# Editing a nanobody against a blue copper protein

The target is a blue (type 1) copper domain-containing protein from Chloroflexota, possibly a single domain of it.

Target sequence: MFVFKKMYAGLIAVGLLLTACGGQTAAKVENVTITLTEFGVKSSVTDFKVGIPYRFNVTNNGSIAHEIMLMPPLTEDAIGMGMDTGALDEMALAMIEADELTPGATKSFDYTFNETAPAGTLEFACHIPGHYEAGMNLPITVK

Starting nanobody, numbered sequentially along the chain: DVQLQASGGGSVQAGGSLRLSCVASQNVSSFILLGWYRQVPGSQRERVALILDDYIDYAGSVEGRFTISRDNAKNSIYLQMNNLKPEDSAVYYCRAVDDRDYWGQGTQVTVSS

In silico complex, binder last:
């Protein structure tokens, strides 16, 4: 007496947890202008911060090719020794090679510093032979 | 060791000319950089002119008035200074760079108005 059909309503409630605090992950890229001449490096910023995404816009305003390397200063013993270009490239944190920085060229790279760099430990430089010795470097700091 | 002997400094009136000479103890063709620099007391040395391989560069303040040159047969570099101004008064130093950095002893240039 009394047959009730058991209806199994399997409601799988897929809870859509849209915990979207969306739209705050796009960090503002800070633009930096670097200008190369014979024989100097100028930058709109020389005091950088850890964790900020920078865009370095590099223009060769000179009449000959240049490069830019982000690296530690060379020691006096290494200056003029003609270090292998492969060894210098391995020391660089970022670079643009001379074949991309012909006269009038503009080239960009993005870089975010992950560590502090006190005064005297990091620079932008051109290491084409003779250019560094002519003074083609710009010391920077990172806090 | 490389030795550089600078000479040719002196006193001239504004508008005058001088020619500086620097004699090296070895061939000047062996250096990647040859140059002339100047210094006023209490200031850093400043670049005046340089030869880097076949490239020649001048400071903007001297361009068109000064000419750097070299004579490999005499192991010498020169600075011809024309239309001198009182602001050109300084000690002038020659420089040569190979795997080391060499400086001459300097020669005084004094330009009176």
């Amino acid at each position: 007496m009394f047959v009730f059909k058991k209806m199994y309503a399997g409601l799988i409630a897929v809870g859509l947890l849209l915990t979207a605090c969306g739209g705050q992950t796009a960090a503002k890229v800070e633009n930096v202008t670097i200008t190369l001449t014979e024989f100097g490096v100028k930058s709109s910023v020389t005091d950088f911060k850890v964790g900020i995404p920078y865009r370095f816009n590099v223009t060769n305003n000179g009449s000959i090719a240049h490069e830019i390397m982000l690296m530690p200063p060379l020691t006096e013993d290494a200056i003029g020794m003609g270090m292998d270009t492969g060894a210098l490239d391995e020391m660089a944190l970022a670079m643009i090679e001379a074949d991309e920085l012909t006269p009038g060229a503009t080239k960009s790279f993005d870089y975010t510093f992950n560590e502090t760099a006190p005064a005297g430990t990091l620079e932008f430089a051109c290491h084409i032979p003779g250019h560094y010795e002519a003074g083609m470097n710009l010391p920077i700091t990172v806090k | 060791d490389v030795q550089l002997q600078a000479s040719g400094g002196g006193s001239v009136q504004a508008g005058g000319s001088l020619r500086l000479s620097c004699v090296a103890s070895q061939n000047v063709s062996s250096f990647i950089l040859l140059g002339w620099y100047r210094q006023v007391p209490g200031s850093q040395r400043e670049r005046v002119a340089l030869i880097l391989d076949d490239y020649i560069d001048y400071a903007g303040s001297v361009e068109g008035r000064f000419t750097i040159s070299r004579d490999n047969a005499k192991n010498s570099i020169y600075l011809q200074m024309n239309n001198l101004k009182p602001e050109d008064s300084a000690v002038y130093y020659c420089r040569a760079v190979d795997d080391r950095d060499y400086w001459g002893q300097g020669t005084q240039v004094t330009v009176s108005s």

All structures and binding effects here are computational predictions, with no experimental measurements behind them.

## The three binding loops

Is the variant with p.Asp98Glu and p.Asp99His predicted to be the better binder? Yes, and it becomes the current lead. In the binder's CDR3, position 98 has no steady contact before or after, while position 99 still only grazes target Ile79 and Gly80. The contacts do not explain the gain.

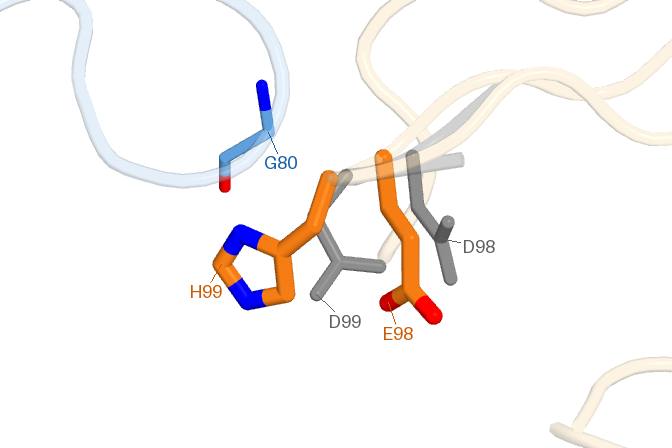
Edits p.Asp98Glu and p.Asp99His near target Gly80, with old side chains gray, new ones orange and target residues blue. Each close-up shows one of several predicted models, with close polar atoms joined by dashes; the text follows the consensus of the predictions, so the two can differ.

Are p.Ile32Asp and p.Val97Pro likely to harm binding? Yes, they are predicted to be very harmful. Binder Ile32 in CDR1 rested on target Gly130, and Val97 in CDR3 on target Glu133, but the variant cannot be placed reliably. A new negative charge near that glutamate, or proline constraining the loop, could be responsible.

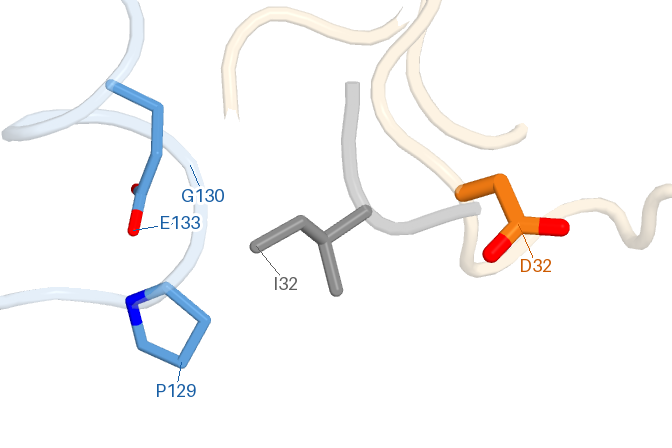
Edit p.Ile32Asp, laid onto the earlier pose, with target Pro129, Gly130 and Glu133.

Would p.Tyr55Val help or hurt the interaction? It is predicted to help, and is carried forward. The CDR2 tyrosine hydrogen-bonded to target Glu38 and Ser63 and lay against Glu38, Phe39 and Ile64. Valine keeps only the packing on Glu38 and Phe39.

The pose shifts, however: binder Leu52 reaches target Glu38 and Ala134, and binder Arg95 settles against target Glu133, while binder Ile32 leaves target Gly130. Removing the bulky ring may allow a fit worth more than its hydrogen bonds.

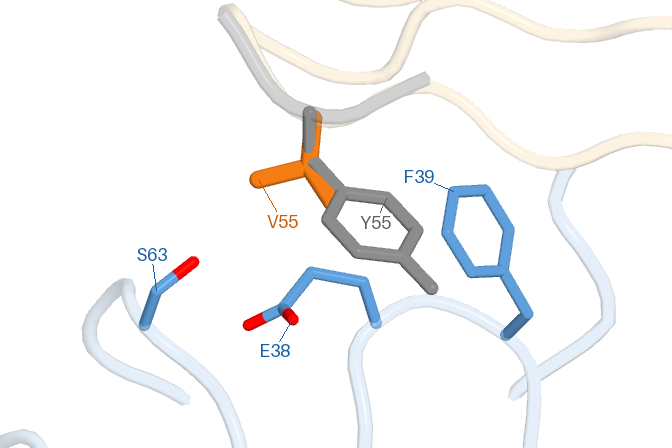
Edit p.Tyr55Val with target Glu38, Phe39 and Ser63, the old binder laid onto the new pose.

Do p.Ile32Val and p.Leu50Met make a better predicted binder? No, a comparable one, so the current lead stays. Binder residue 32 still meets target Pro129, and residue 50 in CDR2 still meets target Phe39 and Ala134. These hydrophobic replacements appear to do the same jobs.

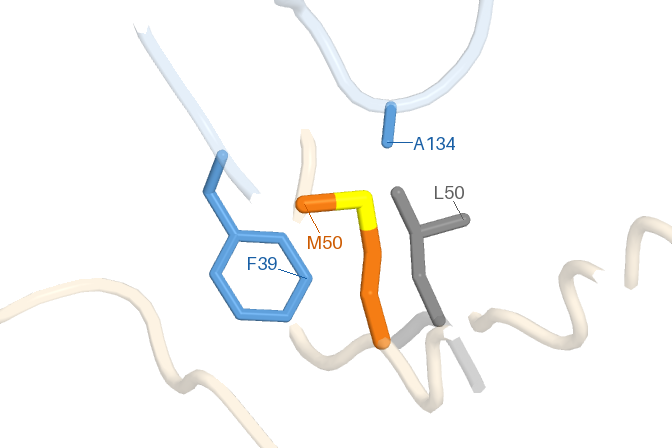
Edit p.Leu50Met with target Phe39 and Ala134.

Is p.Leu33His likely to be harmful? Yes, the predicted loss is large. Histidine keeps this CDR1 leucine's contacts with target Gly130, Glu133 and Ala134, and even adds a hydrogen bond to the Gly130 backbone. The site may need leucine's particular shape, which a flat, polar ring cannot supply.

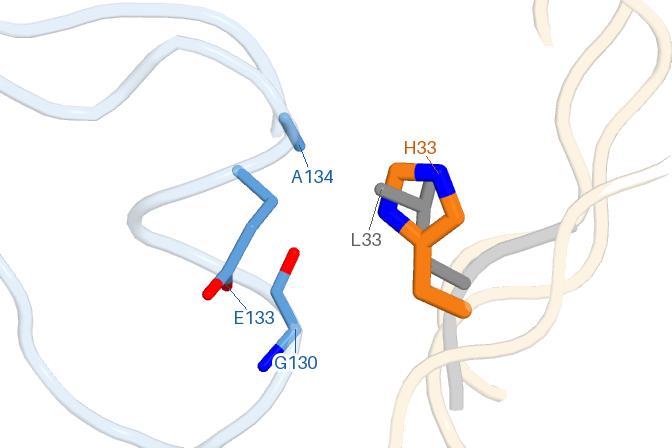
Edit p.Leu33His with target Gly130, Glu133 and Ala134.

## CDR3 and the target surface around Gly80 and Glu133

Would p.Val55Ala with p.Asp101Trp help or hurt? The pair is predicted to hurt badly. Alanine keeps valine's contacts with target Glu38 and Phe39. Binder Asp101 only brushed the target, whereas tryptophan lies against target Glu76, Ile79 and Gly80, and the residue hydrogen-bonds to the backbones of Glu76 and Gly80.

Meanwhile, binder Arg95 loses its hydrogen bond to the target's Glu133 backbone. The large ring may disturb CDR3, though neither edit is tested alone.

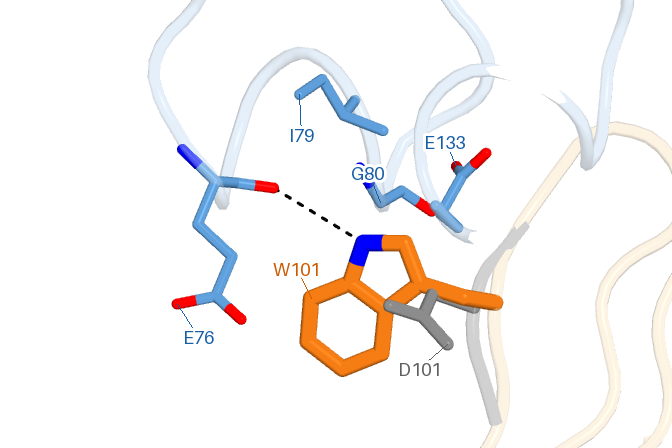
Edit p.Asp101Trp with target Glu76, Ile79, Gly80 and Glu133.

Is the variant with p.Asp57Glu and p.Arg100Tyr predicted to bind better? No, worse. Binder residue 57 in CDR2 stays against target Phe39. Residue 100 trades target Met81 for Gly80, and binder Ile32 regains target Gly130. Arginine's long, flexible chain may suit the methionine better than a ring does, but the longer acid at 57 could also matter.

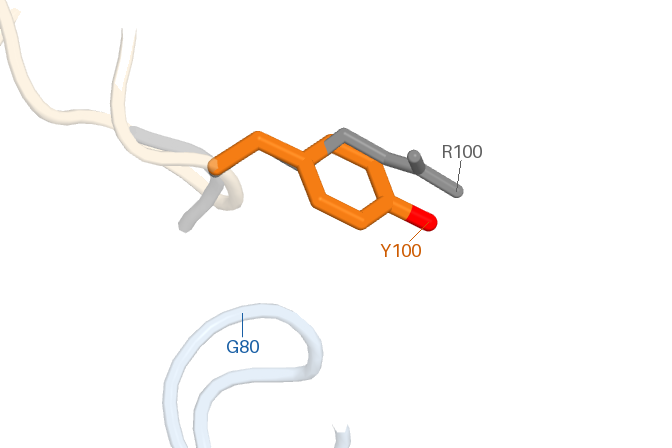
Edit p.Arg100Tyr with target Gly80, the old binder laid onto the new pose.

Are p.Arg95Lys and p.Glu98Trp likely to damage binding? Yes, severely, by prediction. Binder Arg95 lay against target Glu133 and hydrogen-bonded to its backbone; lysine keeps the charge but hardly reaches it. Binder Glu98 skimmed target Pro129 and Gly130, and tryptophan finds no stable partner. Lost contact with nothing in its place, or an exposed hydrophobic ring, might account for the drop.

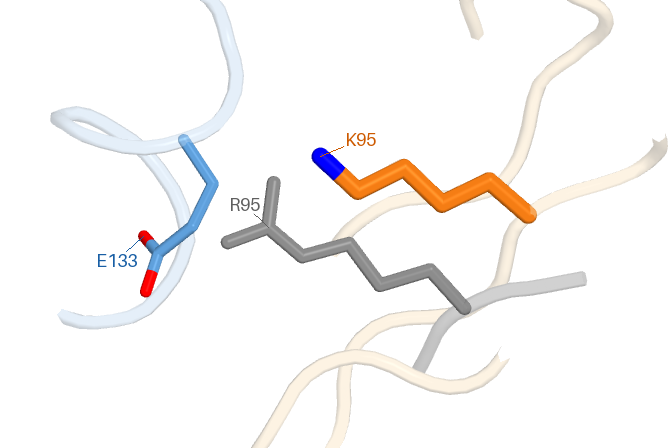
Edit p.Arg95Lys with target Glu133.

Would p.His99Asp help or hurt? Neither, really, in the prediction, so His99 stays. Its backbone hydrogen bond to target Gly82 gives way to glancing contact with target Ile79, Met81 and Gly82. Restoring the original aspartate thus suggests that neither histidine nor that bond matters much in the current lead.

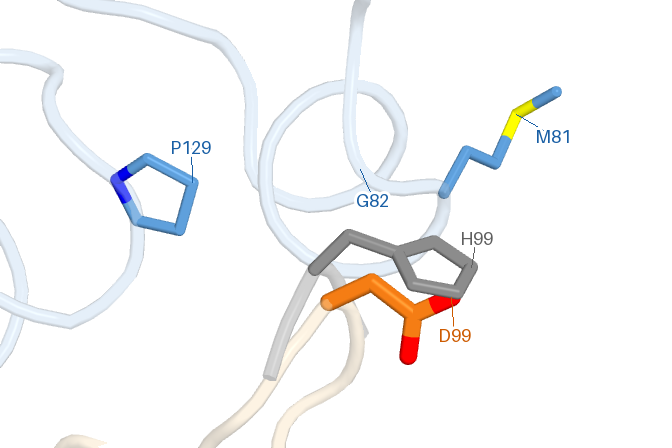
Edit p.His99Asp with target Met81, Gly82 and Pro129.

## CDR2 and the target surface around Phe39

Is the variant with p.Leu50Ile and p.Val97His the better predicted binder? No, it is worse. Binder residue 50 keeps target Phe39 but loses Ala134, and residue 97 keeps target Glu133 but loses Gly130. Binder Leu52 also leaves target Glu38 and Ala134, although binder Val55 reaches target Ile64. Isoleucine branches closer to the backbone than leucine or methionine and may fit less well, but the histidine could share the blame.

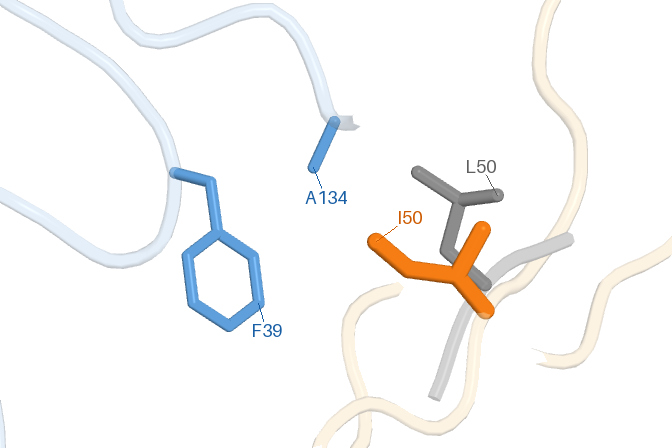
Edit p.Leu50Ile with target Phe39 and Ala134.

Are p.Leu52Ile and p.Asp53Ile likely to be harmful? Yes, binding is predicted to weaken. Binder Leu52 spanned target Glu38, Phe39, Ile64, Gly130, His131 and Ala134; isoleucine retains only Phe39 and Gly130. Binder residue 53 swaps a faint touch on target Ile64 for one on Pro129.

The pose moves, and binder Leu50, Val55 and Arg95 lose contacts while Ile32 and Val55 gain others. Leucine's shape plausibly bridges the target's loops better.

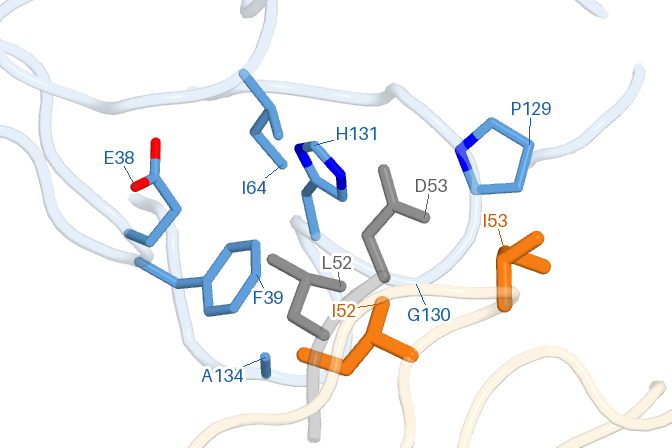
Edits p.Leu52Ile and p.Asp53Ile with target Glu38, Phe39, Ile64, Pro129, Gly130, His131 and Ala134.

Would p.Asp53Gly with p.Asp101Gly help or hurt? They are predicted to hurt greatly. Binder Asp53 only grazed target Ile64, and Asp101 target Ile79, Gly80 and Glu133, yet no dependable pose emerges without them. Such light contacts explain little; glycine may leave the loops too flexible.

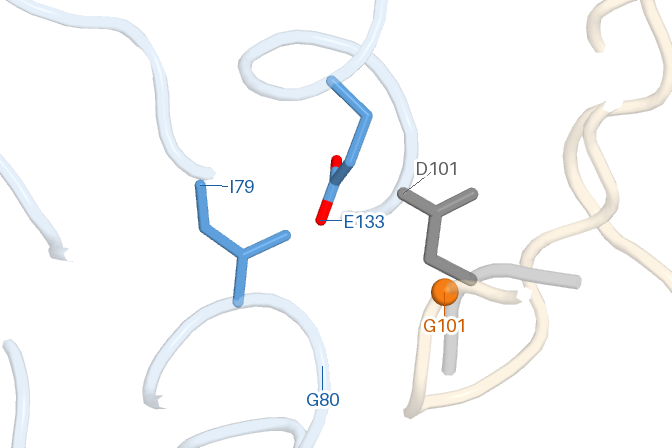
Edit p.Asp101Gly with target Ile79, Gly80 and Glu133.

Do p.Val55Tyr and p.Arg100Asp give a better predicted binder? No, a far worse one. Tyrosine recovers its hydrogen bond to target Glu38 and its contact with Ile64, but the pose shifts and the contacts that binder Leu52 and Arg95 gained with valine disappear. Binder residue 100 loses target Met81 and merely brushes Ile79. Both the returning bulk and the short, acidic replacement for arginine may contribute.

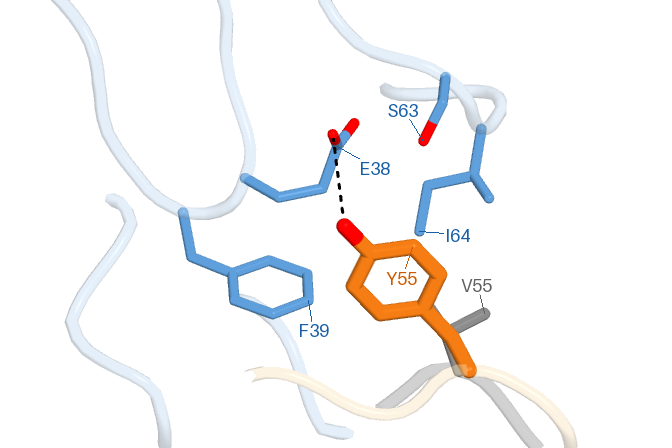
Edit p.Val55Tyr with target Glu38, Phe39, Ser63 and Ile64, the old binder laid onto the new pose.

Are p.Val55Ser and p.Arg95Leu likely to harm binding? No, they are predicted to be beneficial, and both enter the current lead. Serine keeps valine's contacts with target Glu38 and Phe39. Leucine has no lasting target contact, but the binder's framework Tyr37 takes over arginine's hydrogen bond to the target's Glu133 backbone.

Binder Asp101 also settles against target Glu133, while binder Leu33 and Leu52 lose target Ala134, and Leu52 loses target Gly130. Removing arginine may make room for Tyr37, though neither edit can be credited alone.

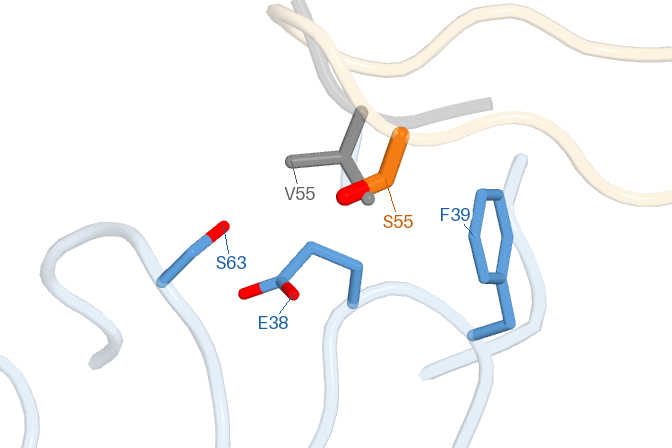
Edit p.Val55Ser with target Glu38, Phe39 and Ser63.

## Hydrophobic contacts along target Pro129 to Ala134

Would p.Leu33Met help or hurt? It is predicted to hurt sharply. Binder Leu33 sat against target Gly130 and Glu133, and with methionine no convincing pose is found. Since histidine also fared badly here, the site seems to need leucine's branched shape as well as its nonpolar character.

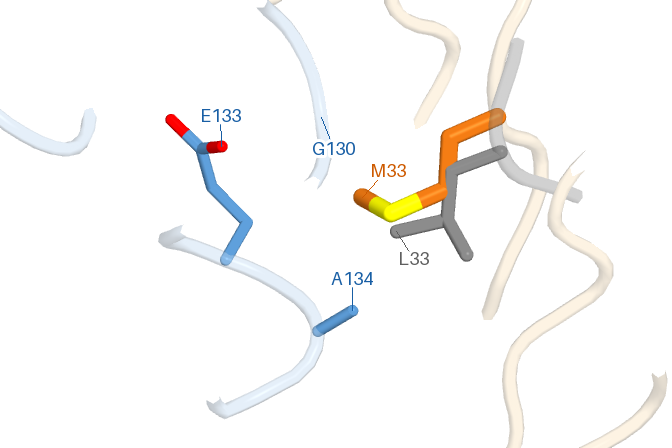
Edit p.Leu33Met with target Gly130, Glu133 and Ala134.

Is the variant with p.Leu52Met and p.Glu98Phe predicted to bind better? No, worse. Methionine keeps leucine's contacts with target Glu38, Phe39, Ile64 and His131, binder residue 98 still just skims target Pro129, and binder Leu33 regains target Ala134. The contacts leave this loss unexplained.

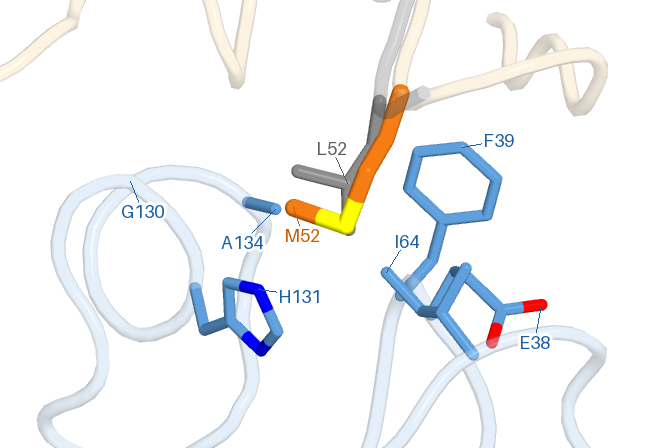
Edit p.Leu52Met with target Glu38, Phe39, Ile64, Gly130, His131 and Ala134.

Are p.Val97Ile and p.Glu98Asp likely to be harmful? Yes, binding is expected to suffer. Binder residue 97 moves from target Pro129 and Gly130 to Gly130 and Glu133, while residue 98 still grazes Pro129. Binder Arg100 loses target Met81, and binder Asp101 loses target Glu133 and its backbone hydrogen bond to target Gly80. Either small change in size may displace CDR3.

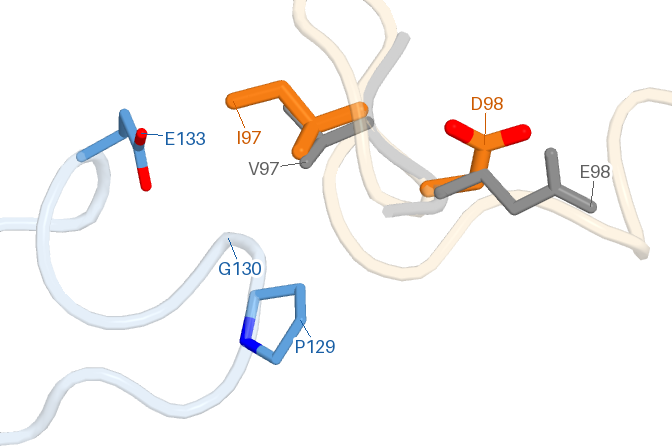
Edits p.Val97Ile and p.Glu98Asp with target Pro129, Gly130 and Glu133.

## What the predictions favor

The best design overall carries p.Tyr55Ser, p.Arg95Leu, p.Asp98Glu and p.Asp99His. It is predicted to bind far better than the start, with a confidently modelled interface.

Final sequence: DVQLQASGGGSVQAGGSLRLSCVASQNVSSFILLGWYRQVPGSQRERVALILDDSIDYAGSVEGRFTISRDNAKNSIYLQMNNLKPEDSAVYYCLAVEHRDYWGQGTQVTVSS

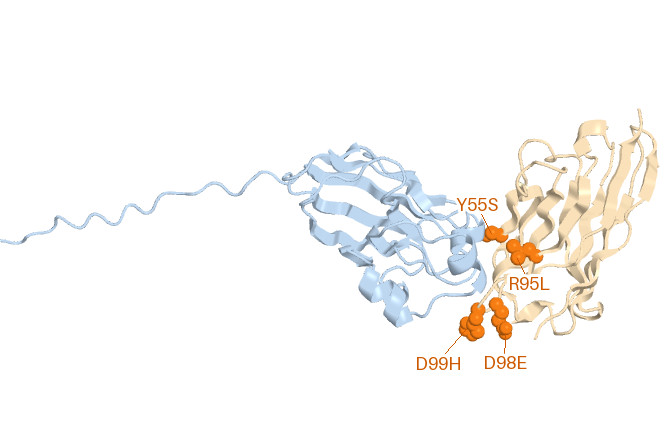
The final complex, with the target pale blue, the binder pale orange and side chains that differ from the start as orange spheres.

The predictions favor closely fitted hydrophobic side chains at the center. The clearest preference is for binder Leu33, against target Gly130 and Glu133. Binder Leu52 bridges target Glu38, Phe39, Ile64 and His131, and binder Val97 covers target Pro129 and Gly130, though replacements at both were tried only in pairs. Binder position 50 takes leucine or methionine against target Phe39 and Ala134.

Around this core, they favor a small residue at binder position 55, such as serine or valine, and a hydrogen bond to the target's Glu133 backbone, supplied by binder Tyr37 in the best design. Binder Arg100 on target Met81 and Asp101 on target Gly80 appear worth keeping, although Asp101 lies close to the like-charged target Glu133.

They disfavor histidine or methionine at binder position 33 and tyrosine at 55. On the weaker evidence of paired edits, they also disfavor aromatic rings at 98, 100 and 101 and glycines at 53 and 101. An added hydrogen bond is no guarantee of better predicted binding here, where shape seems to matter more.